Mutating a minibinder against a bacterial SDR family oxidoreductase

The surface this binder covers is a largely hydrophobic patch on a bacterial SDR family NAD(P)-dependent oxidoreductase, made of helix faces, an exposed strand edge and neighboring loops, with charged residues around the rim. Every structure and binding change here comes from a computational prediction, and none has been measured at the bench.

The target sequence is: MNTSSTMNKPLAGKKALVTGGARGIGAAIVKRLAEDGASVAFTYVSAQSKAEELVQEVKSAGGHALAIRADSADAGAVKGAVEEAIQAFGGIDILVNNAGIAGLKPYDQYTLEEFRSNGGG

The starting binder, 68 residues long, is: PPSPEEAIEARVDRLIDRIRRALEEHPEPDLLIVVVDARNASEEERERMAREARELFGVKVVELRLDD

The predicted pose of the binder on its target:
Amino acid sequence: MNTSSTMNKPLAGKKALVTGGARGIGAAIVKRLAEDGASVAFTYVSAQSKAEELVQEVKSAGGHALAIRADSADAGAVKGAVEEAIQAFGGIDILVNNAGIAGLKPYDQYTLEEFRSNGGG
Amino acid sequence: PPSPEEAIEARVDRLIDRIRRALEEHPEPDLLIVVVDARNASEEERERMAREARELFGVKVVELRLDD
């Protein structure tokens, strides 16, 4: 299992940034990218304890993860997180926009389900 | 029925496979793979994100979608 996969890491040498990576599917993506050999930076907003736990979990499995506090609703913070990851890793090959980019939700996030819940259930 | 964890792992497995395939299909050294959650991104938003990522990173951008 773990020993056989270390000889053929399909993402070895790749550098990734995952927005919203401290929980849910974002954290799963972080762990899997790191398991496959990538260096993975991820952002979180308020879940510092979970972010630190994820970093340690990745390191304990032999991977490389970097937690960066950045509010995805703030474009300056996201840009800063990108720059920090580039400085740490020497570049970024994979960007996973899991948390969504700031300020882009108002009309794209209204679904018929949300409209129905607010207007008539 | 899959647990929430099993459902997440299956989605991640498919995503990783698509990332690997995109890297194989685009062997140029300055490629950025951008993955978006389809529930959070329209076509216009994805194009804007690709443009912004290209401007910020100065590299080519290939987009992939997370499963719905």

The binder's first helix lies across target Ile25, Ala28, Ile29 and Arg32. Its first strand pairs with the target backbone from Asp93 to Asn97, and its second helix reaches target Lys79, Val82 and Leu104. Each round mutates the template, meaning the best binder so far.

Round 1 makes V12Y, R20I and E45I. Binder Val12 sits against target Ala28, Ile29 and Arg32, while the arginine touches target Pro10 and the glutamate target Leu104. Upon these mutations, the complex is predicted to form less readily. No reliable pose emerges. Tyrosine may be too bulky between the helices, though the other mutations could also be responsible.

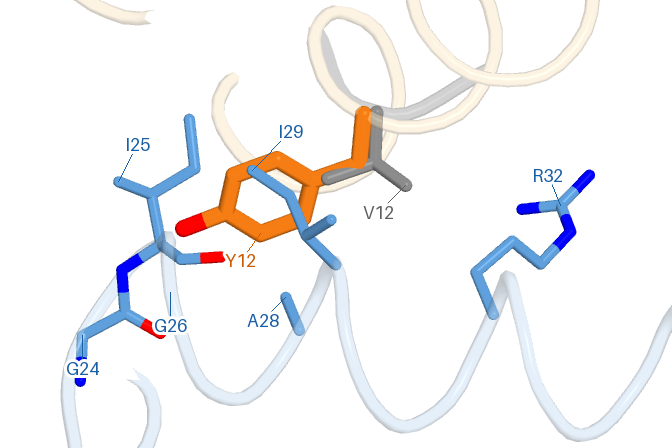
V12Y near target Ala28, Ile29 and Arg32, with the old side chain gray, the new one orange and target residues blue. Throughout, dashed lines are the polar contacts of just the one model drawn; a bond that most other predictions lack is treated as absent in the text.

Round 2 tries D13G, I33V and L66A. Binder Asp13 forms a salt bridge with target Arg32. Binder Ile33 makes backbone hydrogen bonds to target Asp93 and Leu95 and rests on Ile94, and the leucine grazes target Ile29 and Asn98. With these introduced, predicted affinity holds about steady, and the template stays. The bridge and those backbone bonds disappear, but the binder shifts and its Leu31 picks up target Ile92, Asp93 and Ile94, which may compensate.

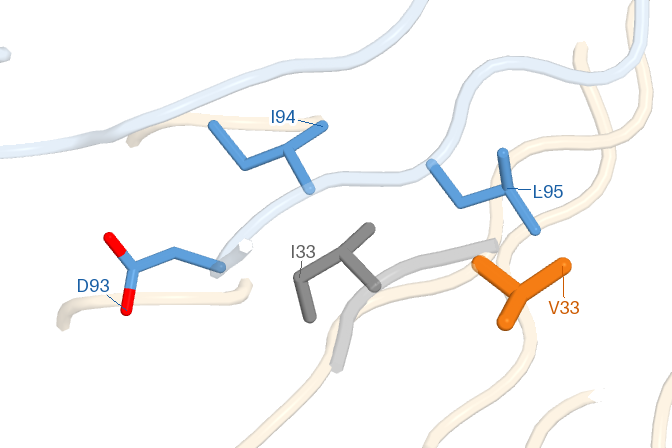
I33V beside target Asp93, Ile94 and Leu95.

Round 3 combines V12A, I16L and F57Y. Binder Val12 meets target Ala28, Ile29 and Arg32, the isoleucine meets target Arg32 and Leu33, and the phenylalanine meets target Val82 and Ile92. The model says this set strengthens the interface, so it becomes the template. In the shifted pose, the alanine touches only target Ala28, the leucine keeps the same partners, and the tyrosine reaches target Gln109 and Leu112. A smaller side chain may let the first helix settle better, but no mutation can be credited alone.

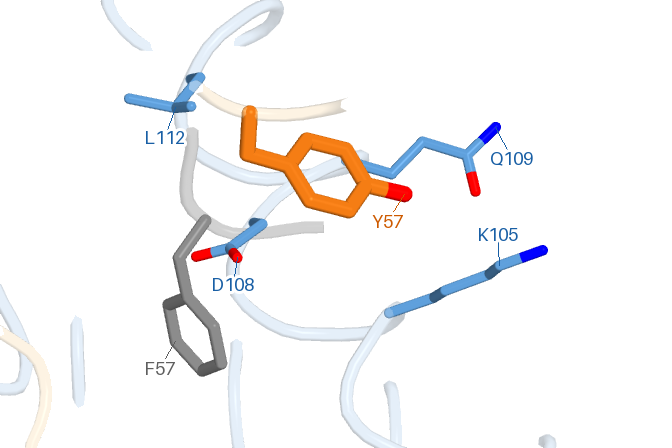
F57Y with target Lys105, Asp108, Gln109 and Leu112.

Round 4 makes R11A, A12V and L32E. Binder Arg11 leans on target Ile25, binder Ala12 on target Ala28, and binder Leu32 on target Ile92, Asp93 and Tyr107. Predicted binding under these mutations is severely impaired. The model cannot place the binder confidently. The glutamate is a likely culprit, since it puts a negative charge beside hydrophobic residues and an aspartate.

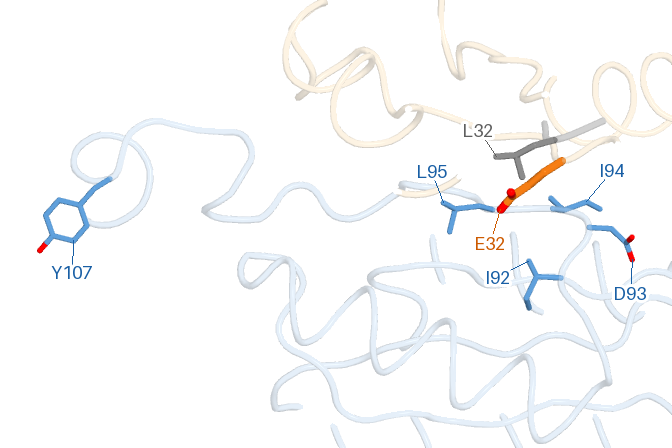
L32E among target Ile92, Asp93, Ile94 and Tyr107.

Round 5 brings L23Q, L32V and M49E. Binder Leu23 touches target Lys14, binder Leu32 contacts target Ile92, Asp93 and Tyr107, and the methionine brushes target Leu104. Upon this change, the modelled complex forms far less readily. The glutamine gains a hydrogen bond to target Lys14, and the glutamate only skims target Asn97. Binder Val32 now makes the backbone bonds to target Asp93 and Leu95, suggesting that the strand has slipped out of register, meaning that its residues pair with different partners.

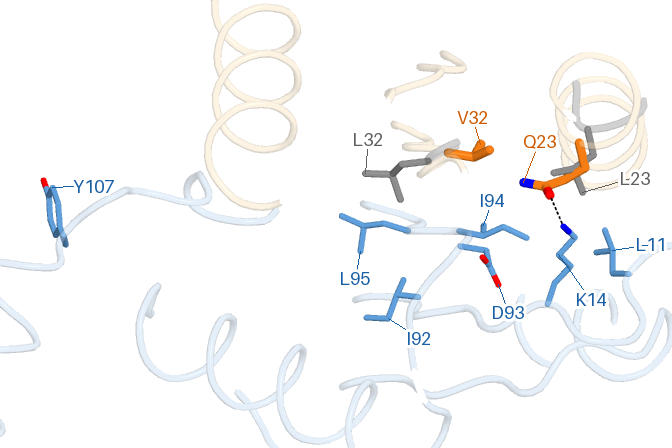
L32V and L23Q near target Lys14, Ile92, Asp93 and Leu95.

Round 6 tests D13L, I19V and Y57F. Binder Asp13 bridges to target Arg32, the isoleucine rests on target Ile94, and the tyrosine on target Gln109 and Leu112. With these introduced, computed affinity falls sharply. There is no dependable pose to inspect. Losing the bridge was tolerated in round 2, so the shortened hydrophobic side chain or the missing hydroxyl may contribute.

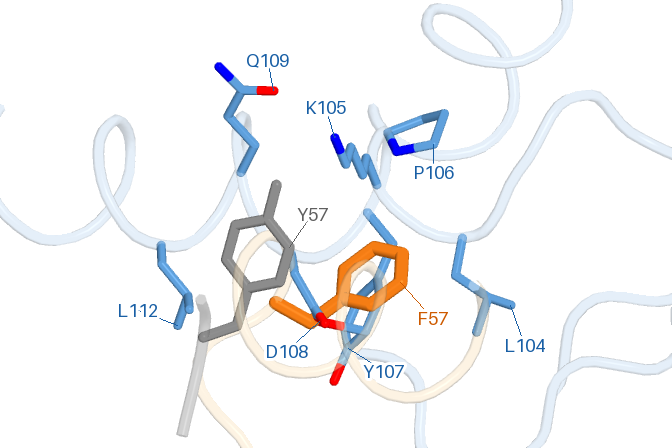
Y57F near target Tyr107, Gln109 and Leu112.

Round 7 is D30K, at a binder loop residue with no consistent target contact. The model says it strengthens the interface, and it joins the template. The lysine makes no lasting contact either, but the pose moves. Binder Glu45 now touches target Ala102, and binder Glu52 hydrogen bonds to the backbone of target Leu104 and Lys105. The gain belongs to this mutation, though the contacts do not explain how the charge reversal produces it.

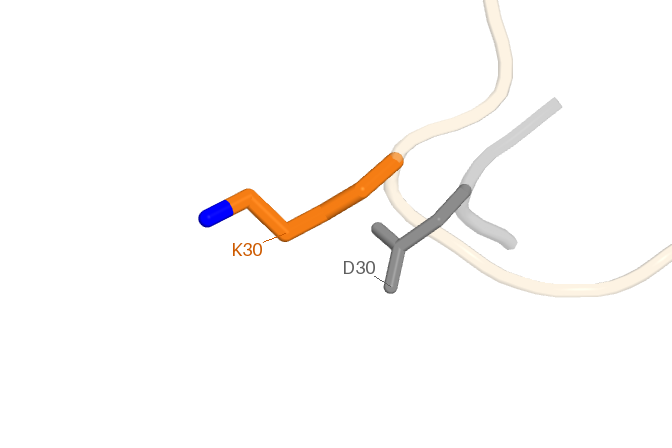
D30K, with no target residue near enough to draw.

Round 8 makes L15E, I19M and R20A. Binder Leu15 lies on target Ile29 and binder Ile19 on target Ile94, while the arginine touches target Pro10 and now bridges to Asp36. Binding under this set is predicted to be heavily impaired. No trustworthy pose results. Burying a glutamate against isoleucine would be costly, and removing the salt bridge may add to that.

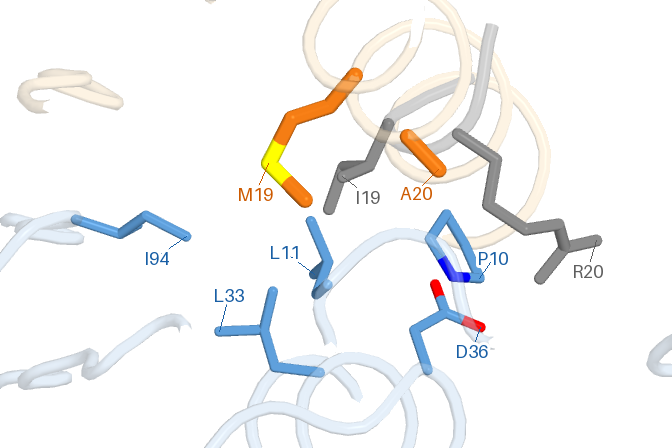
R20A and I19M near target Pro10, Asp36 and Ile94.

Round 9 tries V35Y, D37S and Y57H. Binder Val35 bonds to the backbone of target Leu95 and Asn97 and contacts Val96. The aspartate grazes target Asn97, and binder Tyr57 now sits on target Val82 and Ile86. Upon these mutations, the complex is expected to form much less readily. The new tyrosine merely rests on target Asn97, the serine stays marginal, and the histidine finds no regular partner. Backbone pairing passes to binder Leu32 and Val34, perhaps because a large ring cannot fit where the valine did.

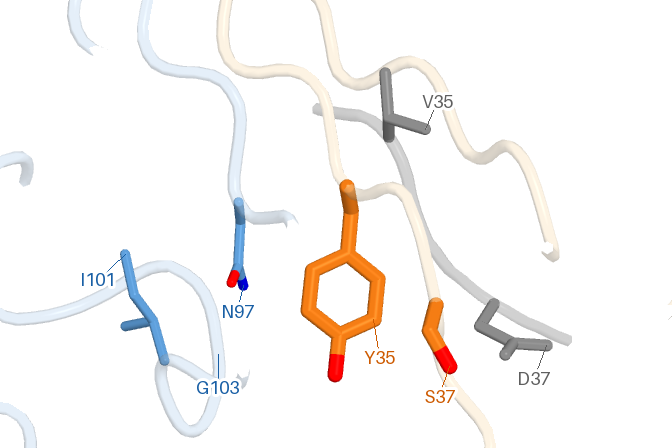
V35Y and D37S beside target Asn97, Ile101 and Gly103.

Round 10 combines A12V, I33V and Y57F. The binder's alanine touches target Ala28 and Ile29, its isoleucine pairs with target Asp93 and Leu95, and its tyrosine covers target Val82 and Ile86. With these introduced, predicted affinity drops steeply. Binder Val12 adds target Ile25 and Arg32, but the phenylalanine keeps only target Val82, and backbone pairing moves from binder position 33 to Leu32. The extra helix contacts apparently cannot offset the displaced strand.

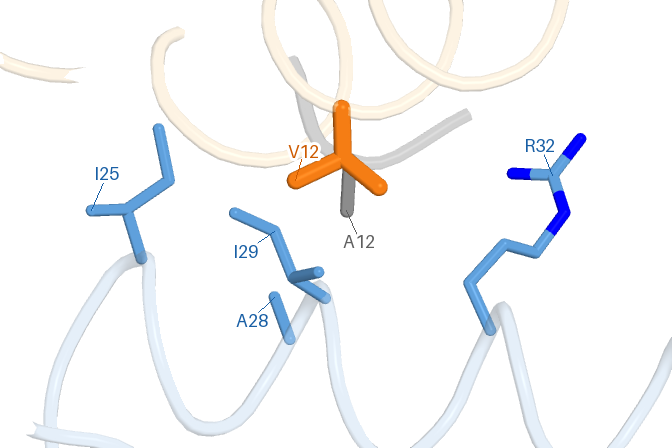
A12V against target Ile25, Ala28, Ile29 and Arg32.

Round 11 makes A12G, V34D and E55Y. Binder Ala12 contacts target Ala28 and Ile29, the valine skims target Leu95, and the glutamate bridges to target Lys105. The model says these greatly weaken the interface. It offers no confident placement. Glycine tends to destabilize helices, aspartate suits strands poorly, and tyrosine cannot keep a salt bridge, so any of them could contribute.

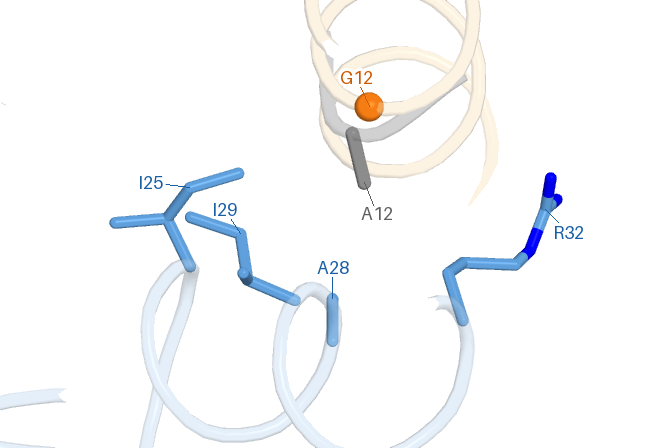
A12G facing target Ala28 and Ile29.

Round 12 brings E9L, L23N and E52K. Binder Glu9 brushes target Arg32, and the leucine touches target Lys14. Binder Glu52 hydrogen bonds to the backbone of target Leu104 and Lys105. Modelled binding under this set is badly impaired. The new leucine remains peripheral, the asparagine bonds to target Pro10 and Lys14, and the lysine bridges to target Asp108 as the pose shifts. Lysine cannot accept hydrogen bonds from backbone NH groups as glutamate can, which may release the target loop.

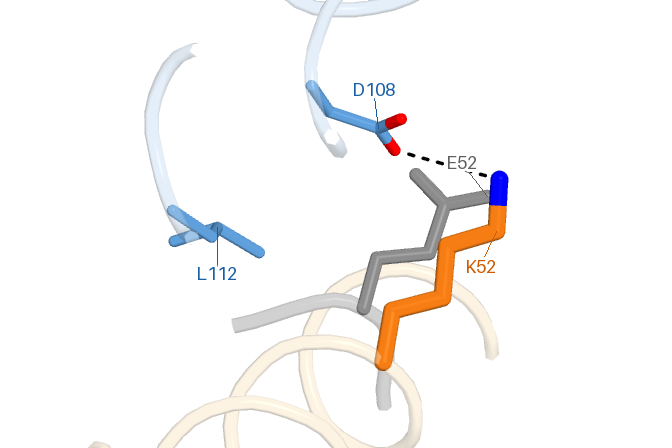
E52K with target Asp108 and Leu112.

Round 13 tests E9D, D13E and L16K. Binder Glu9 grazes target Arg32, binder Asp13 bridges to it, and binder Leu16 lies against target Arg32 and Leu33. Upon these mutations, the complex is predicted to form more readily, and all three enter the template. Binder Asp9 stays marginal and Glu13 keeps the bridge. Binder Lys16 retains the leucine's contacts and takes over the bridge to target Asp36 from binder Arg20, while binder Leu23 gains target Ile94. Lysine plausibly suits this rim by offering both a hydrocarbon stem and a charged tip, though it is not tested alone.

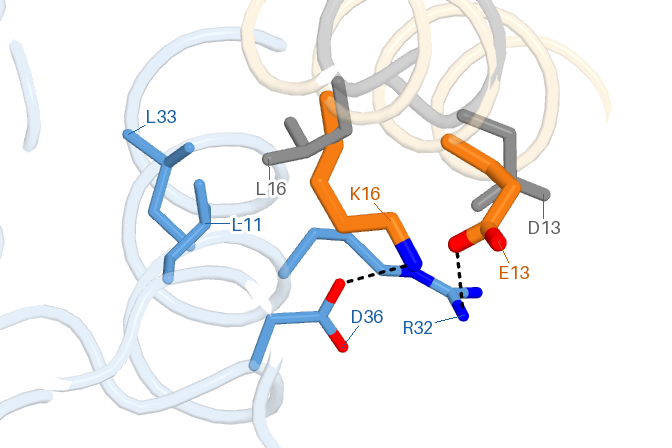
L16K and D13E with target Arg32, Leu33 and Asp36.

Round 14 makes D37F, A38P and L56R. The binder's aspartate brushes target Asn97, its alanine has no regular partner, and its leucine rests on target Lys79 and Leu104. With these introduced, expected affinity falls a long way. Neither new loop residue engages the target, the arginine bonds to the backbone of target Asp108, and the strand pairing slips. The charged replacement may be pulling the second helix out of place.

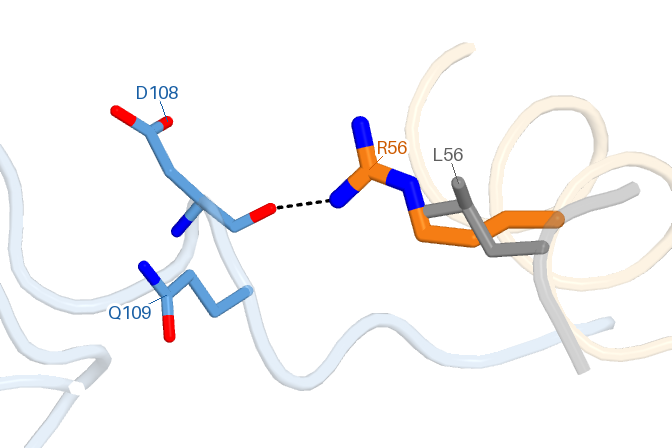
L56R near target Asp108 and Gln109.

Round 15 is L56R alone, replacing the binder leucine that touches target Lys79 and Leu104. The model says it weakens the interface substantially. The arginine finds no stable contact, and binder Tyr57 leaves target Val82 and Ile86. This mutation is therefore enough for a large predicted loss, probably because a positive charge fits poorly between a leucine and a lysine.

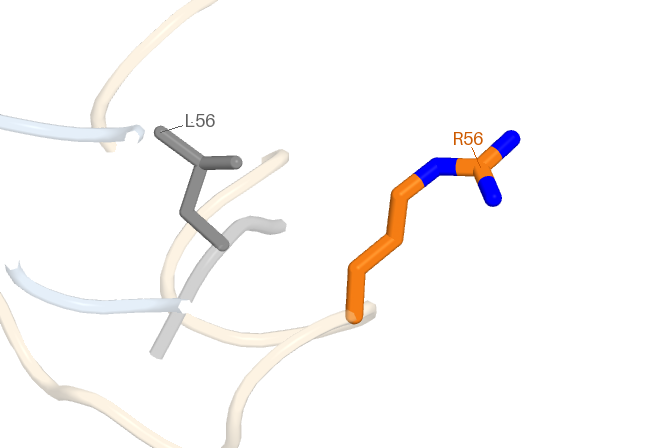
L56R, with no target residue within drawing range.

Round 16 combines E13A, D37F and L56R. Binder Glu13 bridges to target Arg32, the aspartate skims target Asn97, and the leucine contacts target Lys79 and Leu104. Predicted binding under these is strongly impaired. The alanine still touches target Arg32 without the bridge, and the phenylalanine gains target Ile25 and Asn98. The arginine sits close to target Lys79, which supports charge repulsion as one cause.

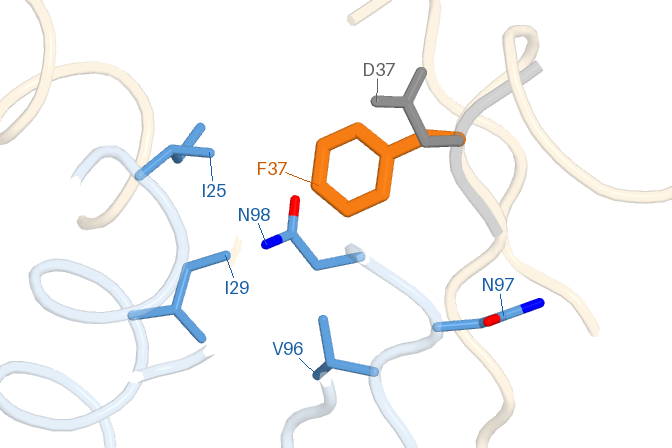
D37F near target Ile25, Asn97 and Asn98.

Round 17 tries A12F, A41E and E52S. Binder Ala12 faces target Ala28 and Ile29, binder Ala41 makes no consistent contact, and the glutamate holds the backbone of target Leu104 and Lys105. Upon these mutations, the computed complex forms far less readily. The pose is too uncertain to read. The ring may crowd the helices, as suspected in round 1, and serine is probably too short to reach the loop.

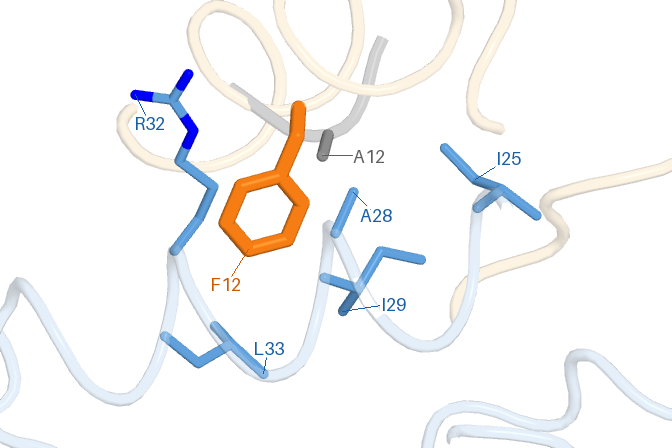
A12F near target Ala28, Ile29 and Arg32.

Round 18 makes R11H, I33L and V34A. The binder's arginine touches target Ile25, its isoleucine pairs with target Asp93 and Leu95 while resting on Ile94, and its valine grazes target Leu95. With these introduced, modelled affinity falls markedly. The histidine keeps its partner, but the leucine moves to target Leu95. Binder Ala34 takes the bonds to target Leu95 and Asn97 that binder Val35 made, again suggesting a slipped register.

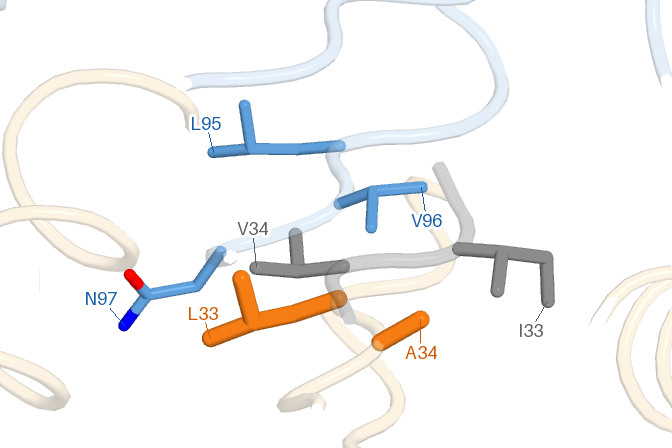
I33L and V34A along target Leu95, Val96 and Asn97.

Round 19 is I33L alone, at the binder residue that pairs with target Asp93 and Leu95 and contacts Ile94. The model says it severely weakens the interface. The leucine only brushes target Leu95, and backbone pairing passes to binder Leu32 and Val34. Isoleucine's exact shape seems to set the register, since valine also lost these bonds, although the starting design tolerated that in round 2.

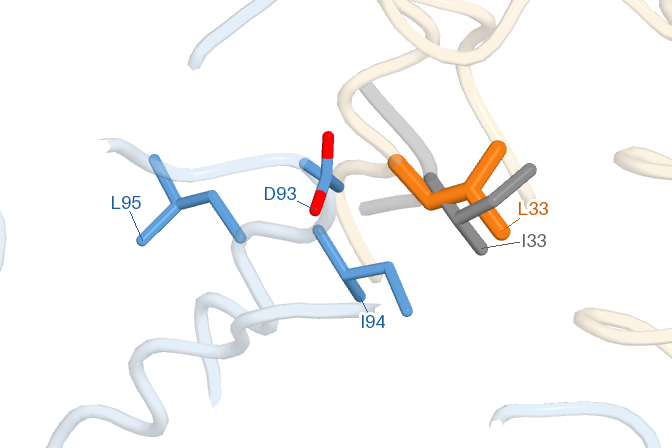
I33L beside target Asp93, Ile94 and Leu95.

The best design overall is the round 13 template, which differs from the start by E9D, V12A, D13E, I16K, D30K and F57Y. Its predicted binding is far better than the starting binder's, and its interface is modelled with confidence.

Its sequence is: PPSPEEAIDARAERLKDRIRRALEEHPEPKLLIVVVDARNASEEERERMAREARELYGVKVVELRLDD

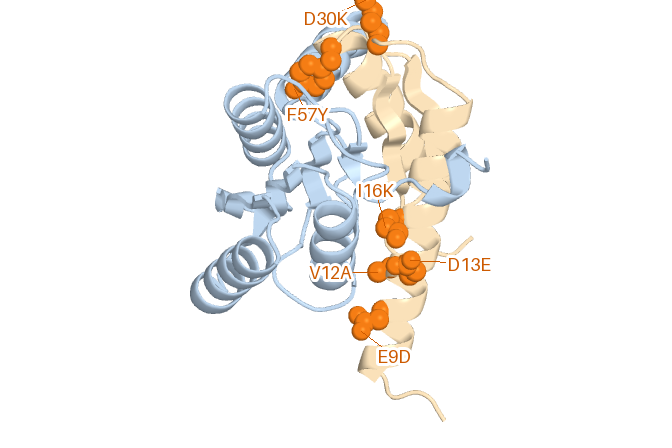
The final complex, with the target pale blue, the binder pale orange and side chains that differ from the start shown as orange spheres.

The predictions favor a binder strand held in register against target Asp93 to Asn97, with Ile33 and Val35 making the backbone bonds and Leu32 providing hydrophobic contact. On the binder's first helix, they favor a small Ala12 facing target Ala28 and Ile29, with hydrophobic Leu15, Ile19 and Leu23 covering target Ile29 and Ile94. At the rim, the preferred design pairs acidic binder Glu13 with target Arg32, and long, basic binder Lys16 with target Asp36.

On the second helix, the predictions favor binder Glu52 against the backbone of target Leu104 and Lys105, Glu55 bridging to target Lys105, Leu56 against target Lys79 and Leu104, and Tyr57 on target Val82 and Ile86. Lysine is preferred over aspartate at binder position 30, despite making no direct contact.

The clearest things to avoid are arginine at binder position 56 and leucine at 33, each predicted to be damaging by itself. Aromatics or glycine at binder position 12, acids at 15, 32 or 34, a ring at 35 and loss of the glutamate at 52 also look unfavorable, though that evidence comes only from combined mutations.